# A nanobody against YhcF, swap by swap

The starting design was a 119-residue nanobody that found no convincing position on its target, so it had no dependable contacts. That target was YhcF, a GntR-family DNA-binding transcriptional regulator from Bacillota, possibly represented here by one domain. All structures and binding outcomes below were computed, and none was measured.

Target sequence: MIFNDNLPIYIQIMNLIKKRIVIGELKEGDKLPSVRELSTELKVNPNTIQRSYQELEREELVFTQRGMGTFVVENKEIIKDLKKNMASNIVKSFITDMKSLGFNPLEIIELINDSVKEVK

Starting nanobody: QVQLVESGGGLVQAGGSLRLSCAASGSIPSINRMGWYRQAPGKQRELVAAINSRGSTYYADSVKGRFTISRDNAKNTVYLQMNSLKPGDTAVYYCNLIQLSEDGRYEYWGQGTQVTVSS

Residues are numbered sequentially along each chain, without an antibody numbering scheme. Each trial made swaps in the nanobody and was compared with the best design so far, called the reference.

## The faces of CDR2 and CDR3

Trial 1 swapped Tyr58 to Leu in CDR2 and Leu100 to Phe in CDR3, and the variant was predicted to bind better. A defined pose emerged, with Leu58 against target Phe63 and Phe100 against target Glu57 and Arg58. Leucine suits an aromatic neighbour, and a phenyl ring can lie along the carbon stems of charged side chains. Neither swap could be credited alone; both entered the reference.

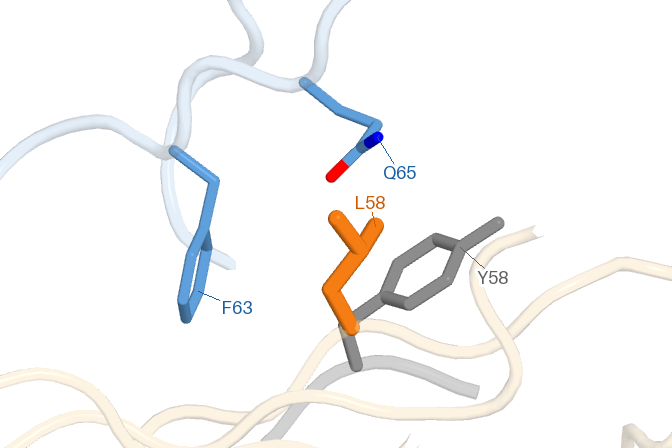
Tyr58 to Leu near target Phe63 and Gln65, with the old side chain gray, the new one orange and target residues blue. Only one of the repeated predictions is pictured each time, with dashes for its possible hydrogen bonds; the discussion ignores those that don't recur across predictions.

In trial 2, Ala50 to Val in CDR2 raised predicted affinity. Alanine had only grazed target Phe63, whereas valine packed against it. The two extra methyl groups probably filled space beside the ring, and Val50 was kept.

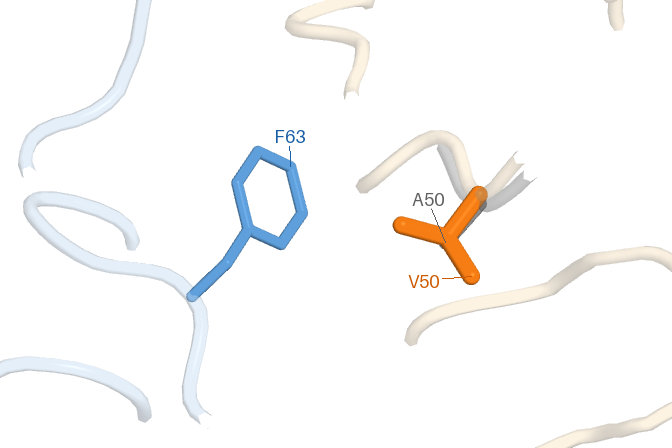
Ala50 to Val beside target Phe63.

Trial 3 changed Thr57 to Trp in CDR2, which was expected to hurt. Threonine had brushed target Phe63, while tryptophan rested on target Glu74. The large indole may have fitted awkwardly there, though the contacts did not show why. Thr57 stayed.

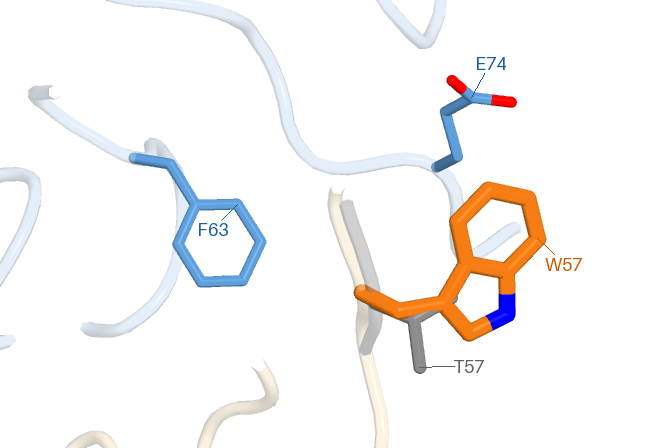
Thr57 to Trp with target Phe63 and Glu74.

Trial 4 paired Asn52 to Asp in CDR2 with Arg105 to Lys in CDR3, leaving predicted affinity about the same. The pose, however, was different. Asn52 had packed on target Glu60 and Phe63, but aspartate had no lasting partner. Arg105 had skimmed target Glu57 and Thr64, whereas lysine met target Ile9 and formed backbone hydrogen bonds with target Lys43 and Asn45. A tie in another pose said little about the original site, and neither swap was kept.

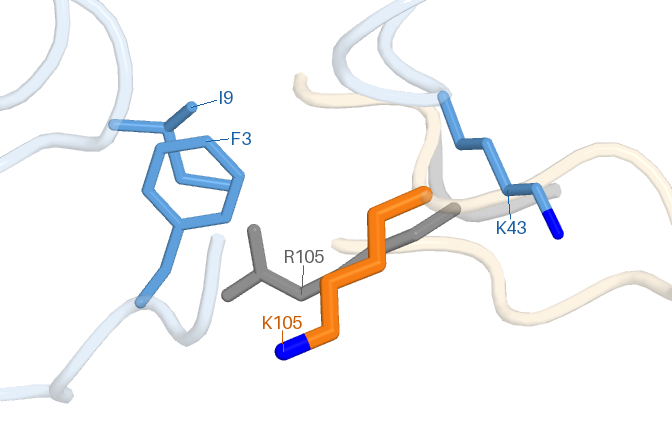
Arg105 to Lys near target Phe3, Ile9 and Lys43, with the old binder laid onto the new pose.

## The target's charged surface

With Arg54 to Tyr in CDR2, trial 5 was predicted to bind far worse. Arginine had packed on target Glu60 and Ile78 and made a salt bridge with target Asp81. The tyrosine variant had no reliable pose, suggesting that a long, positive side chain mattered in this acidic neighbourhood. Arg54 remained.

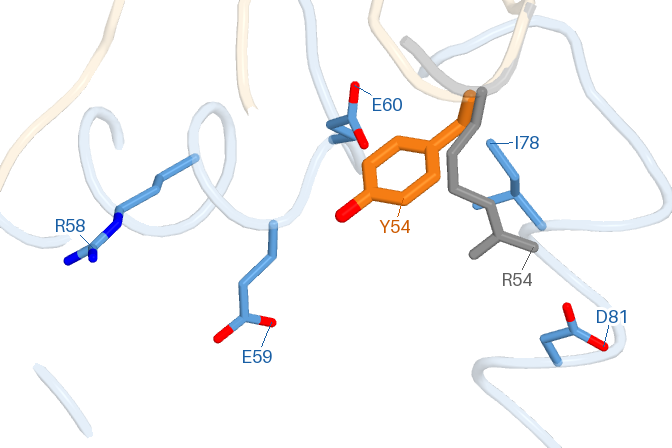
Arg54 to Tyr, laid onto the earlier pose, with target Arg58, Glu59, Glu60, Ile78 and Asp81.

Trial 6, Glu102 to Asp in CDR3, made little difference to predicted binding. Glutamate had scarcely reached target Arg58, and aspartate formed a salt bridge with it. Exposed ion pairs often gain little because water already stabilizes both charges, which may explain the tie. The reference kept Glu102.

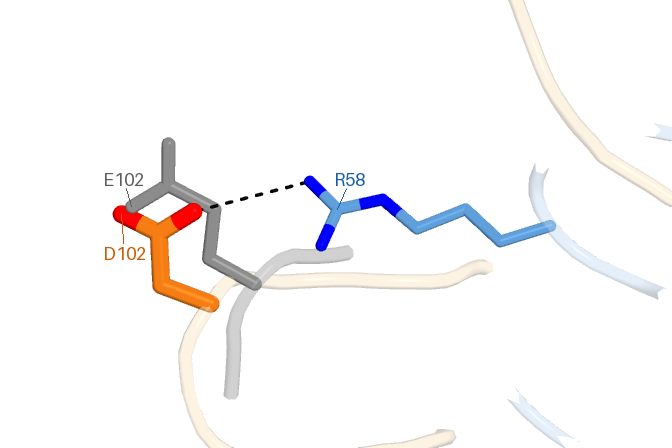
Glu102 to Asp beside target Arg58.

Trial 7 combined Arg33 to Lys in CDR1 with Arg54 to Leu, and predicted affinity was much lower. Arg33 had formed a salt bridge with target Glu57, packed on target Phe63 and hydrogen-bonded to the target's Thr64 backbone. Lysine preserved the charge with fewer hydrogen-bond donors, while leucine removed the charge facing target Asp81. No dependable pose remained, blame could not be divided, and both swaps were dropped.

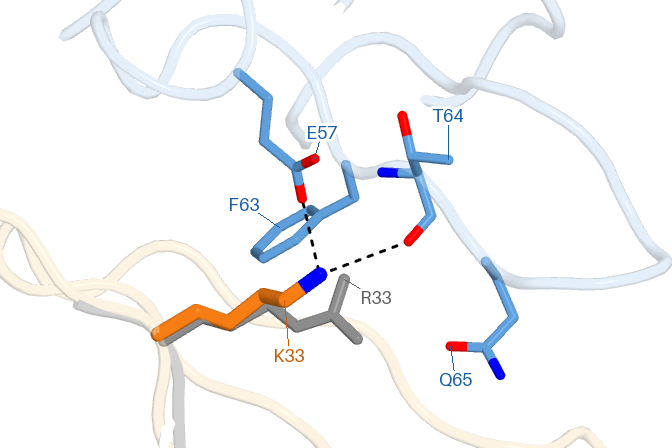
Arg33 to Lys with target Glu57, Phe63, Thr64 and Gln65.

## Along the CDR2 turn

Leu58 to Ile, in trial 8, was predicted to diminish binding sharply. Leucine had packed on target Phe63, but its isomer left the pose unresolved. Isoleucine branches closer to the backbone, so shape apparently mattered as well as hydrophobicity. Leu58 was retained.

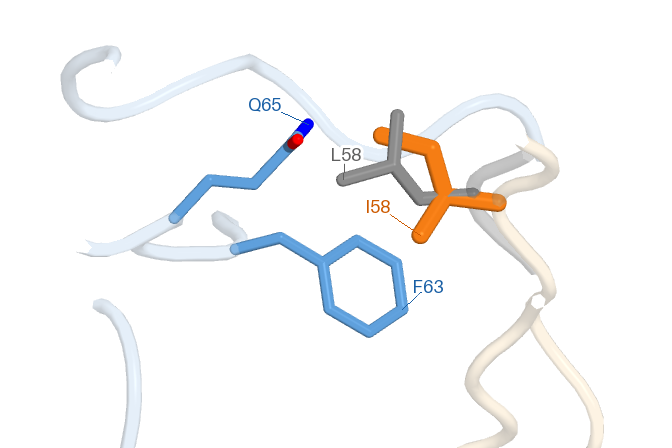
Leu58 to Ile near target Phe63 and Gln65.

Trial 9 swapped Ser56 to Gly and was predicted to boost binding. Serine had packed on target Phe63 and Val73 and hydrogen-bonded to target Asn75; glycine touched that surface only lightly. Its neighbours gained hydrogen bonds, however: Asn52 to the target's Glu60 backbone, Arg54 to the target's Glu59 backbone, and the Gly55 backbone to target Asn75. Although the salt bridge from Arg54 to target Asp81 disappeared, removing a side chain seemed to let the turn settle better. Gly56 joined the reference.

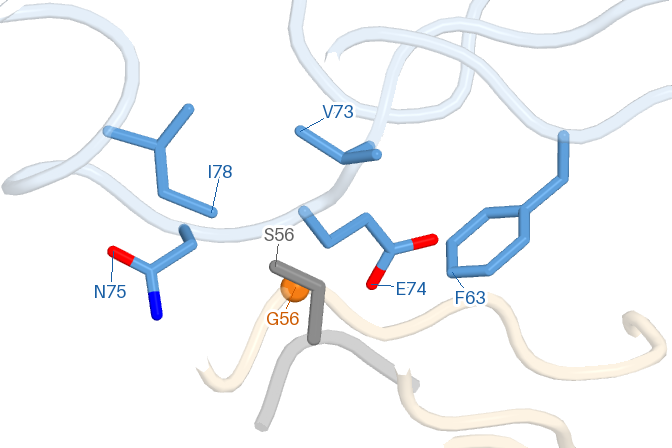
Ser56 to Gly with target Phe63, Val73, Glu74, Asn75 and Ile78.

In trial 10, Arg54 to Glu together with Gly55 to Asp was expected to hurt badly. The old residues had hydrogen-bonded to target Glu59 and Asn75 respectively, and the variant lacked a credible pose. Two new negative charges near target Glu60 and Asp81 plausibly caused repulsion, and losing glycine may have strained the turn. Both were discarded.

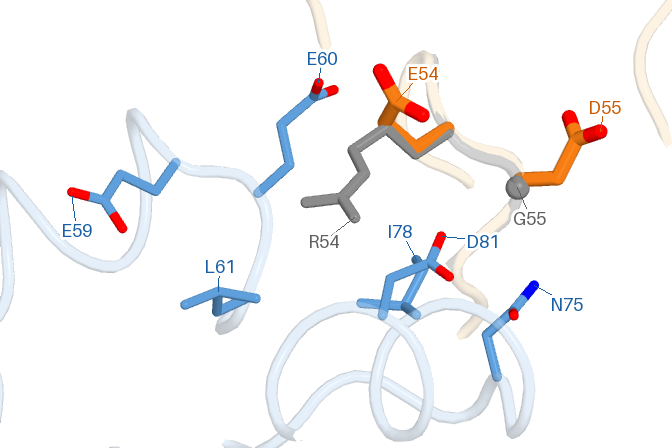
Arg54 to Glu and Gly55 to Asp, laid onto the earlier pose, with target Glu59, Glu60, Leu61, Asn75, Ile78 and Asp81.

Trial 11 made Arg54 to Leu alone, and predicted affinity fell steeply. Arginine's packing on target Glu60 and Ile78 and its bond to target Glu59 gave way to no stable contact. The pose shifted, breaking hydrogen bonds from Arg33 to target Gln65 and from Ser53 to target Glu60. Hydrophobic bulk seemed no substitute for arginine, which stayed; this swap might also have sufficed to explain trial 7.

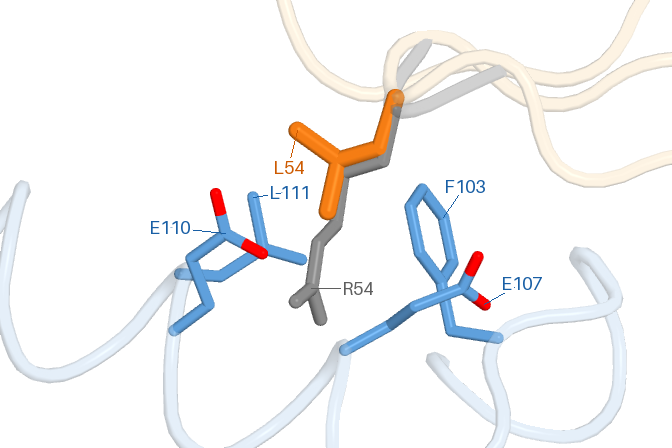
Arg54 to Leu near target Phe103, Glu107, Glu110 and Leu111, with the old binder laid onto the new pose.

## Between target Glu57 and Asn75

Trial 12 introduced Arg33 to Ile and Thr57 to His, a pair predicted to bind better. Isoleucine packed on target Glu57 and Phe63, giving up arginine's salt bridge and its hydrogen bonds to target Thr64 and Gln65. Histidine kept threonine's bonds to the target's Glu74 backbone and added packing on that residue. Arg105 gained a bond to the target's Thr64 backbone, perhaps replacing the one from Arg33, while Arg54 lost its bond to target Glu59. Both swaps were carried forward, their separate contributions unknown.

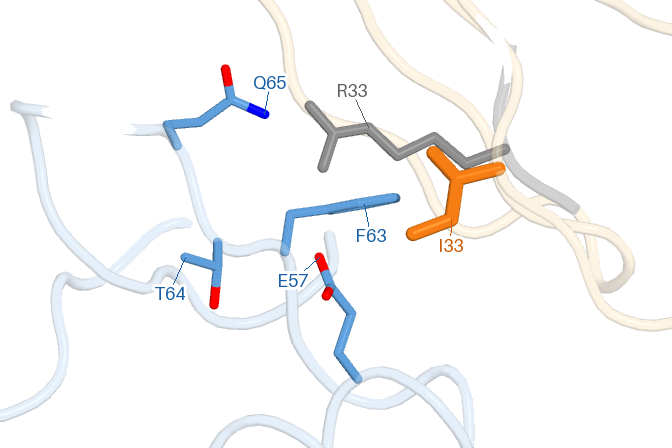
Arg33 to Ile with target Glu57, Phe63, Thr64 and Gln65.

Gly56 to Ala lowered predicted affinity in trial 13. Alanine packed on target Phe63, Val73 and Asn75, which glycine had only brushed, and Arg105 reached target Gln54. Yet Asn52, Gly55 and His57 each lost a hydrogen bond, to target Glu60, Asn75 and Glu74 respectively. Even one methyl group appeared to displace the turn, so Gly56 stayed.

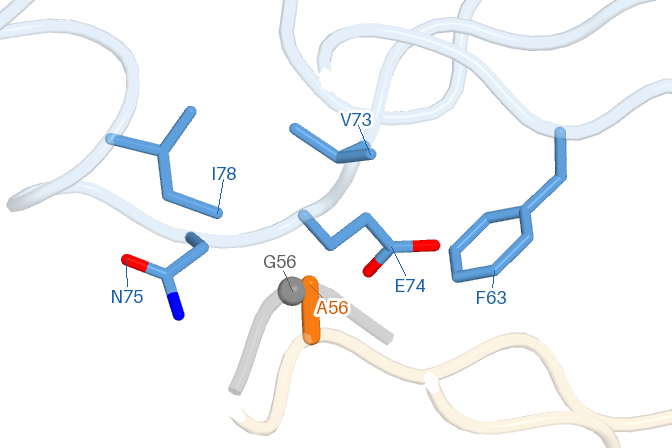
Gly56 to Ala with target Phe63, Val73, Glu74, Asn75 and Ile78.

Trial 14, Asn52 to Ala with Phe100 to Pro, was predicted to bind much worse. Alanine still touched target Glu60 but lost asparagine's hydrogen bond there and its packing on target Phe63. Proline contacted target Glu57 and Arg58 as phenylalanine had, though the neighbouring Ser101 backbone lost its bond to target Arg58. Bonds from Tyr37 to target Gln65 and Ser53 to target Glu60 also vanished, despite gains at Arg54 and Leu58. Either swap could have been responsible, and neither was adopted.

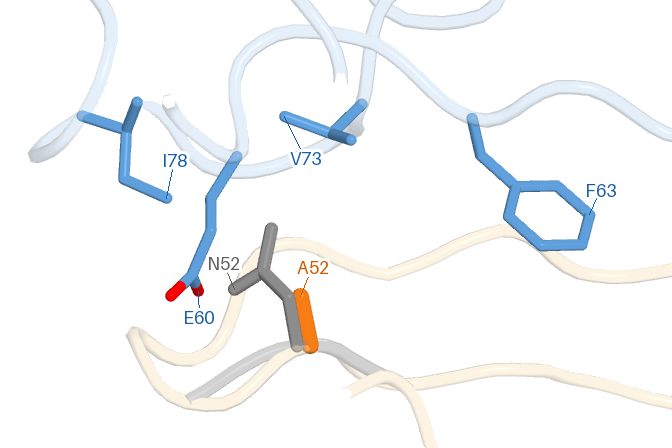
Asn52 to Ala with target Glu60, Phe63, Val73 and Ile78.

For trial 15, Val50 to Ala and Arg105 to Asn together gave far lower predicted affinity. Alanine still met target Phe63, with less surface to offer. Arg105 had made a salt bridge with target Glu57 and bonded to the target's Thr64 backbone, whereas the shorter, neutral asparagine merely grazed target Arg58. Arg54 regained its bond to target Glu59, evidently too little to compensate. The reference was unchanged.

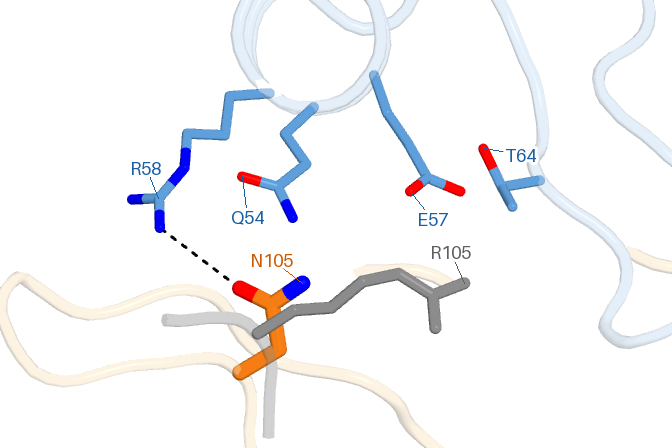
Arg105 to Asn with target Gln54, Glu57, Arg58 and Thr64.

## CDR2 beside target Phe63

Trial 16 returned Gly56 to Ser and was expected to hurt greatly. Serine replaced glycine's light touches with packing on target Val73 and Asn75 and a hydrogen bond to the latter. Meanwhile Ser53, Gly55 and His57 lost bonds to target Glu60, Asn75 and Glu74. As with alanine, a side chain here seemed to gain contacts at its neighbours' expense. Glycine was kept.

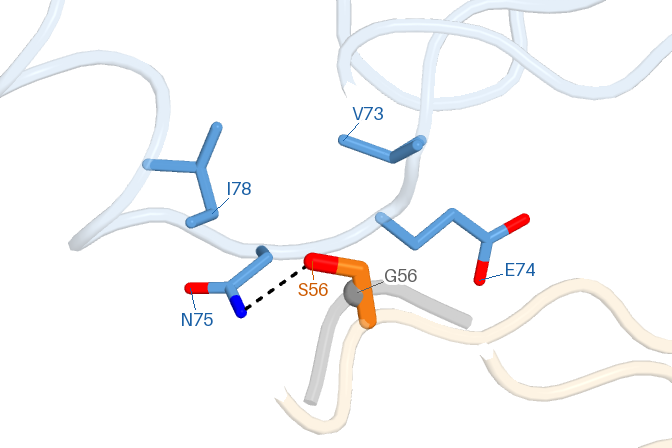
Gly56 to Ser with target Val73, Glu74, Asn75 and Ile78.

On its own in trial 17, Val50 to Ala was predicted to diminish binding. Both residues packed on target Phe63, but with alanine, framework Tyr37 lost its hydrogen bond to target Gln65. Valine probably filled the space better, as in trial 2, and it stayed. The larger drop in trial 15 suggested that replacing Arg105 had carried its own cost.

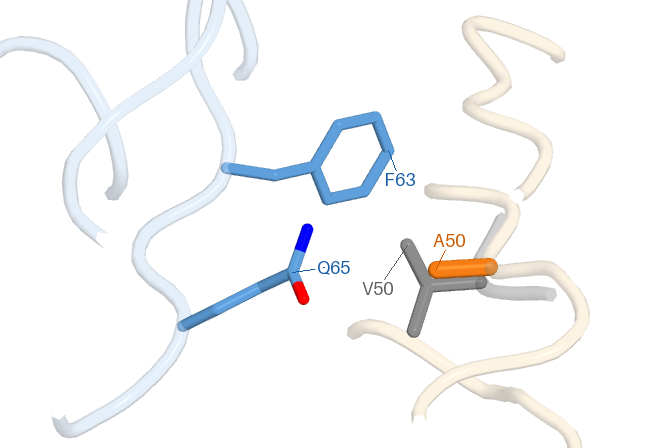
Val50 to Ala near target Phe63 and Gln65.

Trial 18 swapped Asn52 to Thr, and the variant was predicted to bind worse. Threonine hydrogen-bonded to target Glu60 but lacked asparagine's bond to that residue's backbone and its packing on target Phe63. Arg54 and Leu58 gained contacts, while Tyr37 and Ser53 lost their bonds to target Gln65 and Glu60. Asparagine's amide seemed to fit this network better and was retained.

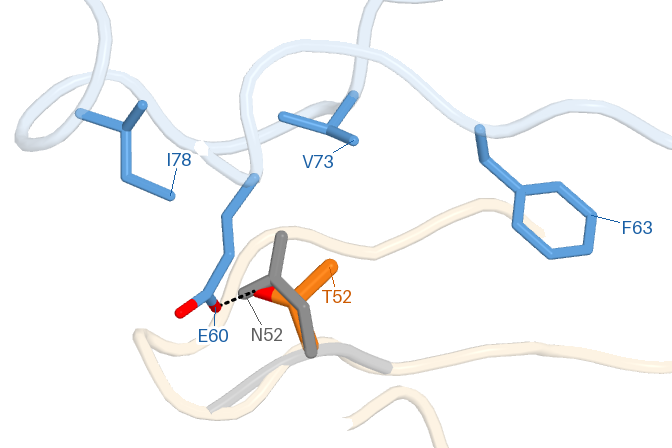
Asn52 to Thr with target Glu60, Phe63, Val73 and Ile78.

## The whole interface

The best design came from trial 12 and carried Ile33, Val50, Gly56, His57, Leu58 and Phe100. It was predicted to bind far better than the start, with a confidently modelled interface.

Final nanobody: QVQLVESGGGLVQAGGSLRLSCAASGSIPSINIMGWYRQAPGKQRELVAVINSRGGHLYADSVKGRFTISRDNAKNTVYLQMNSLKPGDTAVYYCNLIQFSEDGRYEYWGQGTQVTVSS

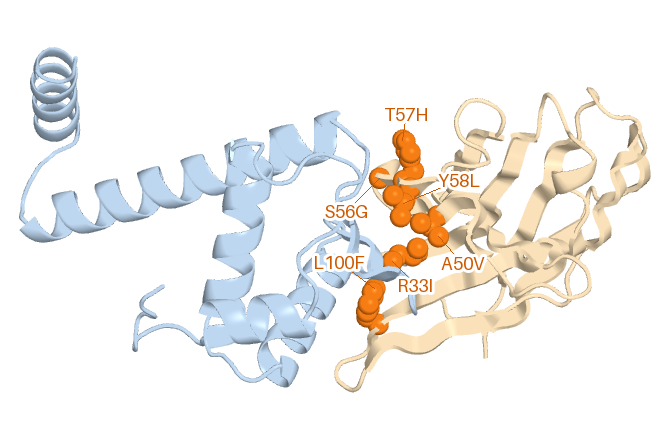
The final complex, with the target pale blue, the binder pale orange and side chains that differ from the start as orange spheres.

The predictions favored a snug, mostly hydrophobic cover for target Phe63, supplied by binder Ile33, Val50 and Leu58, with Leu58 also reaching target Phe71. Binder Phe100 lay on target Glu57 and Arg58, though its benefit was never isolated.

Around that core, they favored long, positive side chains facing acids: binder Arg54 by target Glu60 and Asp81, whose salt bridge appeared in the final model, and binder Arg105 at target Glu57. The framework contributed through Tyr37 and Leu47 at target Gln65 and Lys64 at target Glu74, while binder Glu107 paired with target Arg66.

In CDR2, the models preferred asparagine at 52 and glycine at 56, in a turn that hydrogen-bonded to target Glu60, Glu74 and Asn75. They argued against shrinking Val50, replacing Arg54 with neutral or acidic residues, and placing alanine or serine at 56, tryptophan at 57 or isoleucine at 58.